# Substitutions in a nanobody directed at a DUF465 protein

The starting design is a 120-residue nanobody (VHH) modelled against a DUF465 domain-containing protein from Alphaproteobacteria. Residues are numbered sequentially along each chain, not by an antibody scheme.

Target sequence: MDIPHELRDEFPQEISLIERMIRTNYEFRRLAERYDEVNRNIYRIESGEEPTTDEVLARFKKWRLKLKDEIAAILTKLENRM

Starting nanobody: QVQLVETGGGLVQAGGSLRLSCAASGNISSIDDMGWFRQAPGKQRELVAAIFIADITDYADSVKGRFTISRDNTKGSVYLQMNSLKPEDTAVYYCAALPSMSIYYTADYWGRGTQVTVSS

Here is the predicted structure of the unmutated complex.
Amino acid sequence: MDIPHELRDEFPQEISLIERMIRTNYEFRRLAERYDEVNRNIYRIESGEEPTTDEVLARFKKWRLKLKDEIAAILTKLENRM
Amino acid sequence: QVQLVETGGGLVQAGGSLRLSCAASGNISSIDDMGWFRQAPGKQRELVAAIFIADITDYADSVKGRFTISRDNTKGSVYLQMNSLKPEDTAVYYCAALPSMSIYYTADYWGRGTQVTVSS
Repeated sequence: MDIPHELRDEFPQEISLIERMIRTNYEFRRLAERYDEVNRNIYRIESGEEPTTDEVLARFKKWRLKLKDEIAAILTKLENRM
Repeated sequence: QVQLVETGGGLVQAGGSLRLSCAASGNISSIDDMGWFRQAPGKQRELVAAIFIADITDYADSVKGRFTISRDNTKGSVYLQMNSLKPEDTAVYYCAALPSMSIYYTADYWGRGTQVTVSS
């Protein structure tokens, strides 16, 4: 099963950095875990495994975007220091 | 084990404000997500507001624009600022630790609750 919008799909040029940060930084790891959790919930809703309202789906998509933006900000900051 | 203690409830006139506080103690290292629920007599307990990692928030429609959830990560405290209170807001308010960002708001740990009474 190929779940779309995984972190590796969203940040293909930063996969090694993401993997290192997950191992070494608790707060980054928690952000990544929450992103994956929200993304899996969106997938279950859209595939019909967990039917819900359009409002709930839209809310989860906003949450995914917010989490992605937070991850992106951290990655950009780290790359600027390298 | 986590212990949650709510403070700040009381009696207030309609249109008034209250600020609820929730202090968490015990084994809290994995608790990133917190919420406020309320239960009026004869009604089911309902979500009022939740705050998640990255300060993502969610509110019940009935309180949007009037209530604000926030937290102080240095103290491990969560707050609910309640403005423009209505008699319909009268309930016992509970602080809760949330297990995940799921479509079902369930809680691992609950506080004892604090009474909020809004008189007309």

All three CDR loops meet a largely helical surface. In CDR1, D32 and D33 form salt bridges with the target's R30 and R34, respectively. In CDR2, F52, I56 and D58 gather around the target's W63, while I53 rests against its R30, L31 and R34. In CDR3, M101 lies against the target's R34, V38 and W63, and I103 and Y104 reach toward its loop residue E50.

The structures and binding effects described here all come from computation, and none has been measured. Each mutant is built on the current lead, initially the starting design, and compared with it.

## 1. D32→Y + M101→V

Predicted affinity decreases sharply with D32→Y + M101→V. Tyrosine lacks the charge that pairs D32 with the target's R30, and valine is probably too short to span the target's R34, V38 and W63 as methionine does. The mutant has no reliable modelled placement, and either substitution could be responsible.

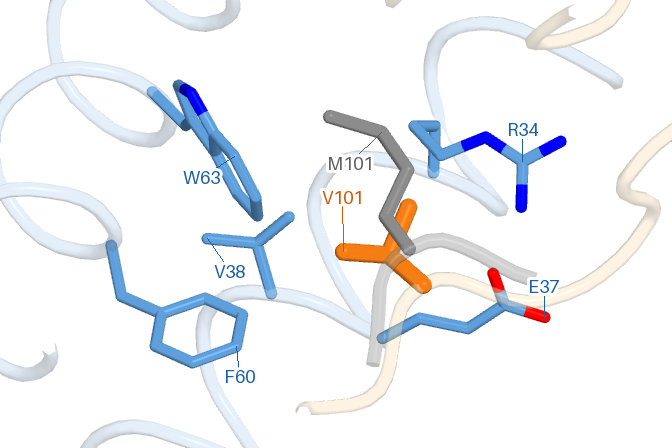
Close-up of M101→V with target R34, E37, V38, F60 and W63, showing the old side chain in gray, the new one in orange and target residues in blue. Here and below, any dashes link polar atoms that lie close in one sampled model; the text goes by what most predictions agree on, which may be fewer bonds.

## 2. S100→D

S100→D comes out far behind in the prediction. This CDR3 serine only grazes the target's R34 and E37, and the aspartate mutant cannot be docked with confidence. A larger, negatively charged group may be crowded here or repelled by E37.

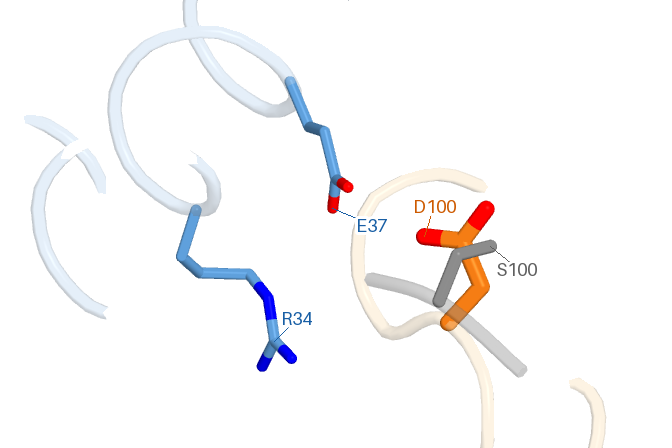
S100→D shown with target R34 and E37.

## 3. D32→P + D58→N

D32→P + D58→N is predicted to be strongly deleterious. The pair removes the acids that form salt bridges with the target's R30 and R59, and proline also constrains the CDR1 backbone. No dependable binding geometry emerges. Lost charge pairing is a plausible cause, although the two effects cannot be separated.

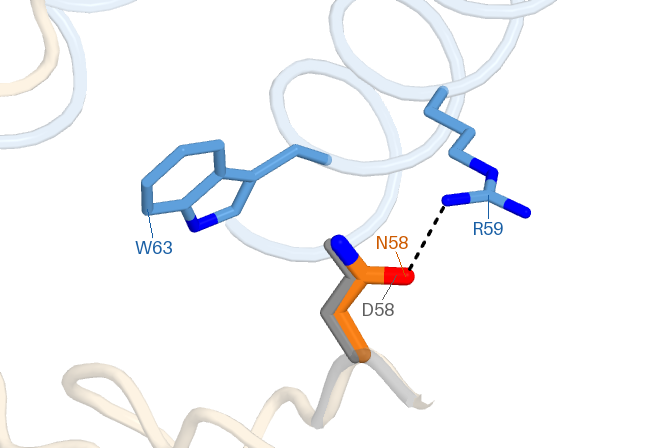
D58→N shown with target R59 and W63.

## 4. A54→Q

Computed binding goes down steeply with A54→Q. The small CDR2 alanine sits against the target's E70, whereas the glutamine mutant finds no convincing position on the target. There may be too little room for a long polar side chain.

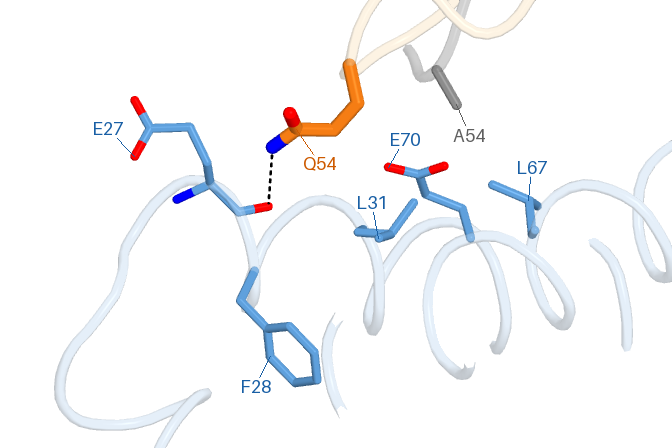
A54→Q shown with target E27, F28, L31, L67 and E70.

## 5. F52→Y + I53→M

F52→Y + I53→M comes out behind in the prediction. In the current lead, F52 contacts the target's W63, and I53 its R30, L31 and R34. The mutant's placement is uncertain. An added hydroxyl at 52 or a longer, flexible chain at 53 could each disturb this packing.

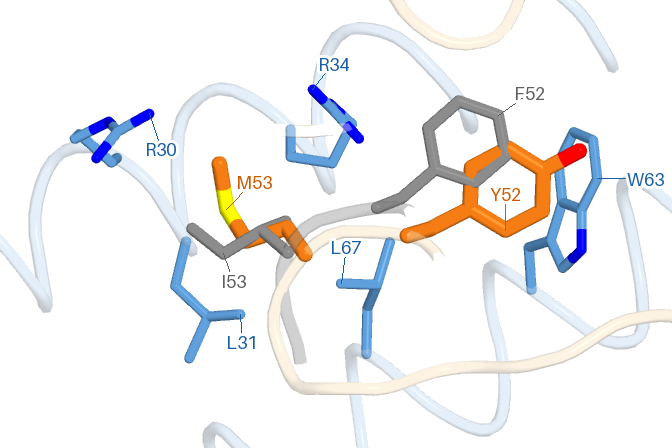
I53→M and F52→Y shown with target R30, L31, R34, W63 and L67.

## 6. I53→T

With I53→T, predicted affinity decreases markedly, and no trustworthy complex is obtained. Threonine keeps isoleucine's branching but is shorter and carries a hydroxyl. That polar group probably suits neither the target's L31 nor the hydrocarbon stems of its R30 and R34.

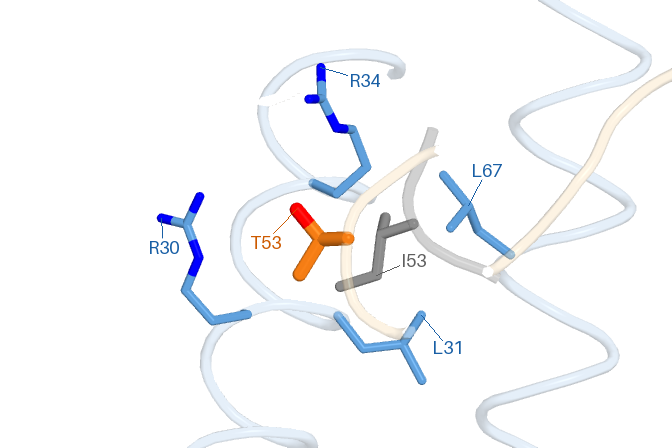
I53→T shown with target R30, L31, R34 and L67.

## 7. S100→G

S100→G is predicted to be beneficial, and this mutant becomes the current lead. Serine brushes the target's R34 and E37, while glycine keeps only a faint contact with R34. Given the aspartate result, the position may prefer minimal bulk or a more flexible backbone, which could help the neighbouring M101 settle.

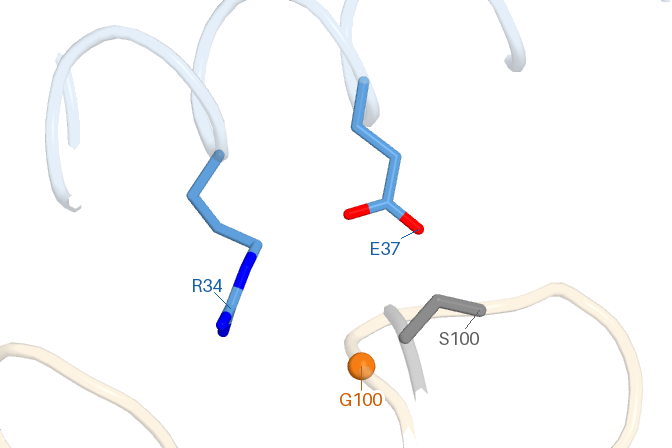
S100→G shown with target R34 and E37.

## 8. I53→T

Repeated on the G100 background, I53→T again comes out far behind in the prediction. This time the contacts can be read: threonine retains the target's L31 but loses R30 and R34. The pattern is consistent with a need for nonpolar surface at this position.

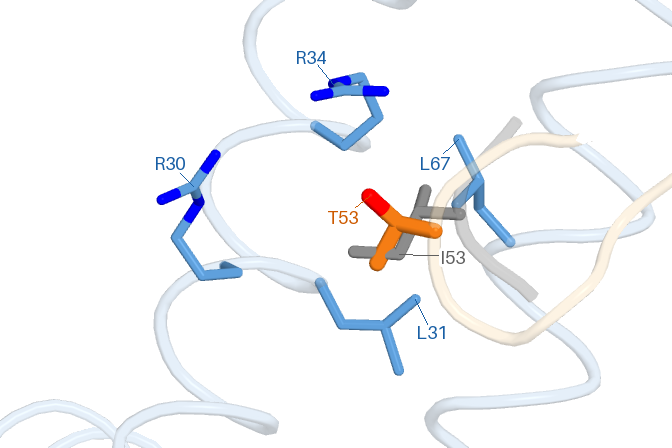
I53→T in the G100 background, with target R30, L31, R34 and L67.

## 9. Y105→L

Computed binding goes down with Y105→L. The CDR3 tyrosine has only a marginal contact with the target's W63, and leucine leans on its R59 instead. Elsewhere, the binder's T57 gains a backbone hydrogen bond to target K66, and its D58 a salt bridge to target K62. However, the binder's K64 also approaches that like-charged K62, and its I56 loses contact with W63. These costs may outweigh the new polar interactions.

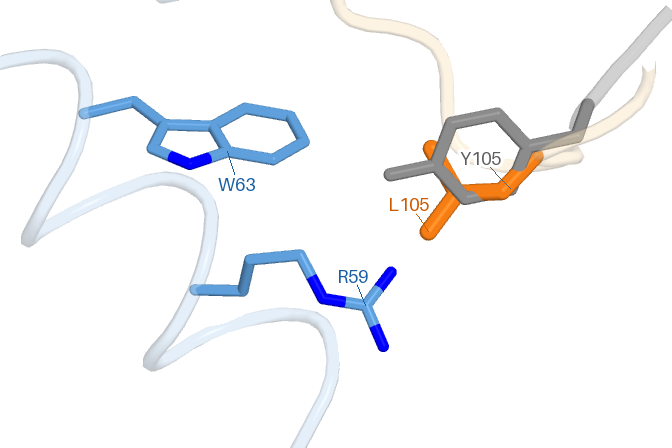
Y105→L shown with target R59 and W63.

## 10. I53→W

I53→W is predicted to be highly deleterious. Isoleucine fits against the target's R30, L31 and R34, but the model cannot settle on a placement with tryptophan. Hydrophobicity alone appears insufficient, probably because the large ring exceeds the available space.

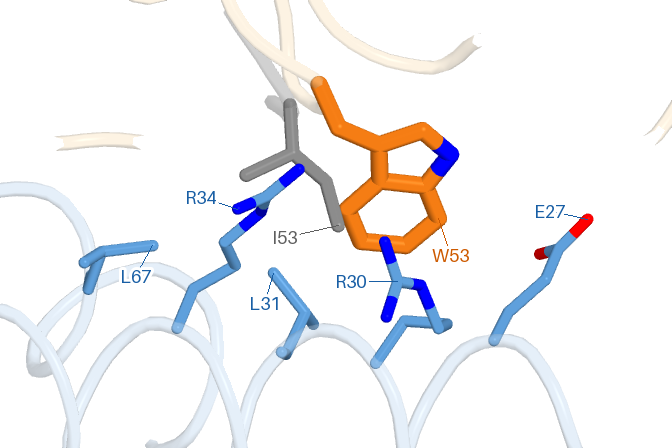
I53→W shown with target E27, R30, L31, R34 and L67.

## 11. S29→R

Predicted affinity increases with S29→R, which joins G100 in the current lead. The CDR1 serine lightly touches the target's Y26 and R30, and arginine makes no persistent contact with the target. The contacts do not explain the gain.

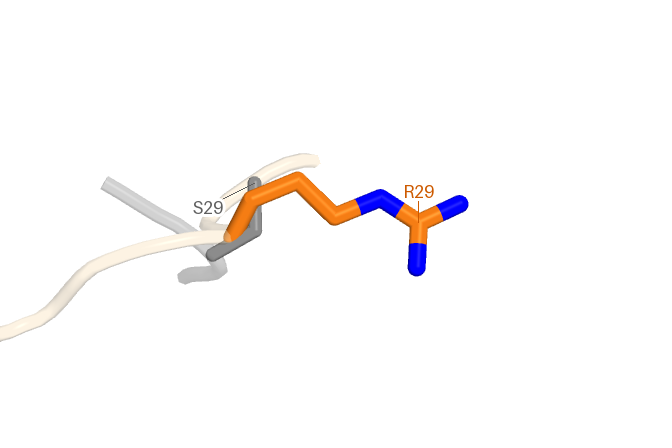
Close-up of S29→R, with no target residue near enough to be drawn.

## 12. M101→A + I103→R

M101→A + I103→R falls far behind in the prediction. At 101, alanine keeps the backbone hydrogen bond that the current lead makes to target E37 and touches E37, V38 and W63, but loses R34 and the backbone bond to N41. At 103, arginine retains none of isoleucine's packing against the target's N41, I45, E50 and F60.

The nanobody also shifts. Its D58 no longer packs against target R59 and W63, and its Y104 loses a hydrogen bond to target E50. New contacts from the binder's T57 and Y105 come with its K64 moving near target K62. Loss of hydrophobic anchoring in CDR3 is a likely cause, though neither substitution is isolated.

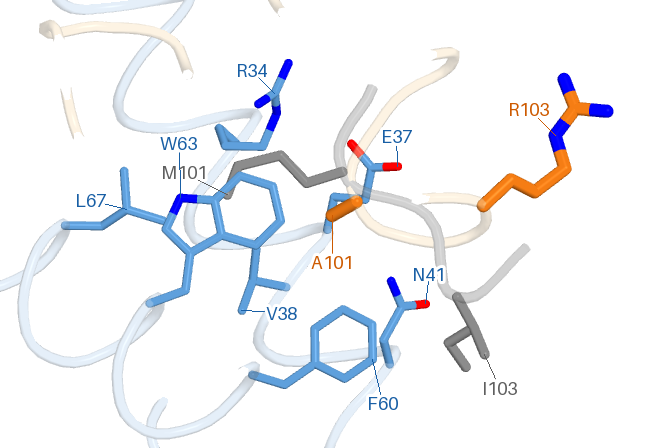
M101→A and I103→R shown with target R34, E37, V38, N41, F60, W63 and L67.

## 13. P99→S

P99→S is predicted to be neutral and is not carried forward. Proline makes a glancing contact with the target's R34, and serine has no lasting one. This CDR3 position seems to contribute little directly to the interface.

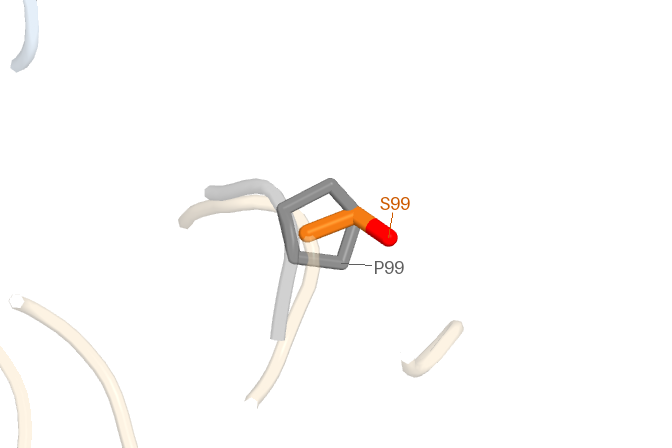
Close-up of P99→S, with no target residue within drawing range.

## 14. M101→Q

Computed binding goes down heavily with M101→Q. Glutamine still lies against the target's R34, V38 and W63 and adds a hydrogen bond to R34, but the backbone bonds to E37 and N41 disappear. Since the two side chains have similar lengths, the result suggests a cost for placing an amide in a hydrophobic site, or for disturbing the loop backbone.

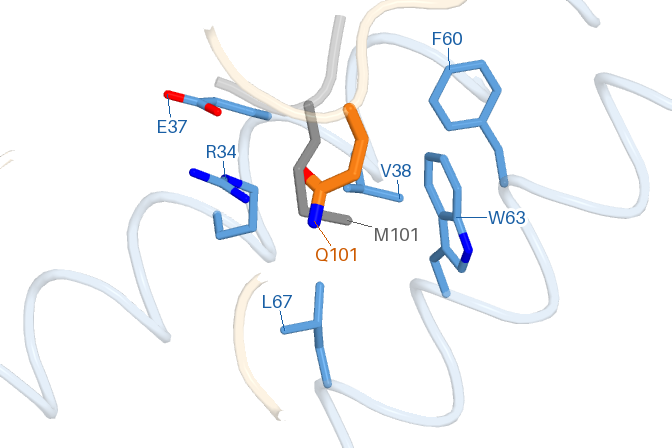
M101→Q shown with target R34, E37, V38, F60, W63 and L67.

## 15. S30→D + I53→V

S30→D + I53→V comes out ahead in the prediction, and both substitutions enter the current lead. The binder's S30 only skims the target's Y26 and R30, whereas D30 forms a backbone hydrogen bond to that arginine. Valine keeps the target's L31 and R34 but gives up R30. The binder's D32 also gains packing and a hydrogen bond with target Y26.

Valine resembles threonine in shape but has no hydroxyl, which supports a preference for a compact nonpolar residue at 53. The gain cannot be assigned to either substitution alone.

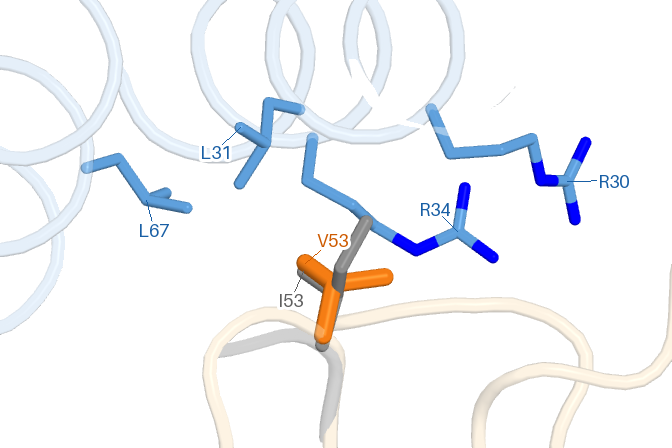
I53→V shown with target R30, L31, R34 and L67.

## 16. S102→N

Predicted affinity decreases with S102→N. This CDR3 serine sits at the edge of contact with the target's E37, N41 and F60, and asparagine is similarly loose against F60 and W63. Further away, the binder's D32 loses its interactions with target Y26, and its I56 loses W63. The larger side chain may nudge the whole interface.

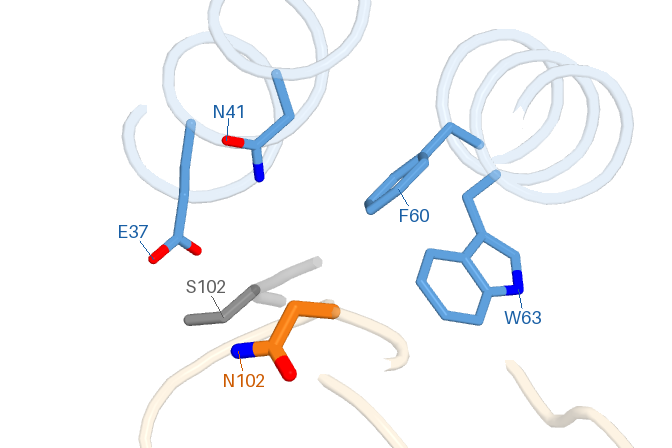
S102→N shown with target E37, N41, F60 and W63.

## The final design

The best design is mutant 15, which carries S29→R + S30→D + I53→V + S100→G. It comes out far ahead of the starting design in the prediction, and its interface is modelled with confidence.

Final nanobody: QVQLVETGGGLVQAGGSLRLSCAASGNIRDIDDMGWFRQAPGKQRELVAAIFVADITDYADSVKGRFTISRDNTKGSVYLQMNSLKPEDTAVYYCAALPGMSIYYTADYWGRGTQVTVSS

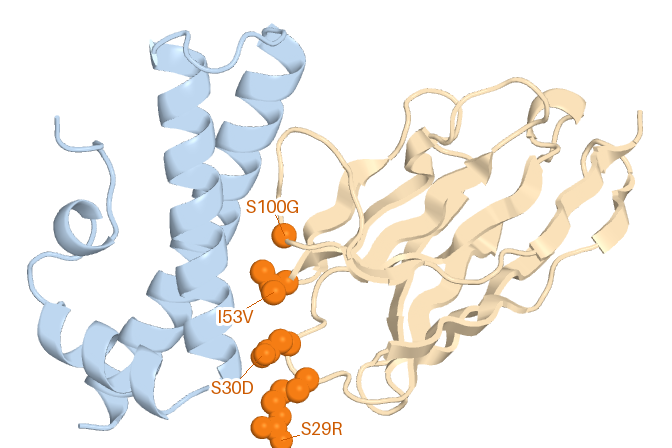
The whole final complex, with the target in pale blue, the binder in pale orange and side chains that differ from the start as orange spheres.

## What the target wants from a binder

The predictions favor a hydrophobic centre bordered by acidic residues. The binder's M101 supplies a long nonpolar side chain against the target's R34, V38, W63 and L67, with backbone bonds to E37 and N41. Its F52 and I56 also cover W63, and its I103 lies against the target's I45 and F60, with Y104 hydrogen-bonded to target E50. Position 53 suits a compact aliphatic residue beside target L31, and small residues are preferred at 54, 100 and 102.

At the border, the binder's D32, D33 and D58 pair with the target's R30, R34 and R59, respectively, and its D30 adds a backbone bond to R30. Support for keeping these salt bridges is indirect, since D32 and D58 change only in double mutants and D33 is untested. The predictions also favor arginine at binder position 29, for unclear reasons, and tyrosine over leucine at 105.

They disfavor polar side chains at 53 and 101, a large ring at 53, and added bulk at 54, 100 or 102. A new hydrogen bond or salt bridge is not enough to raise predicted affinity when existing packing or backbone bonds are lost.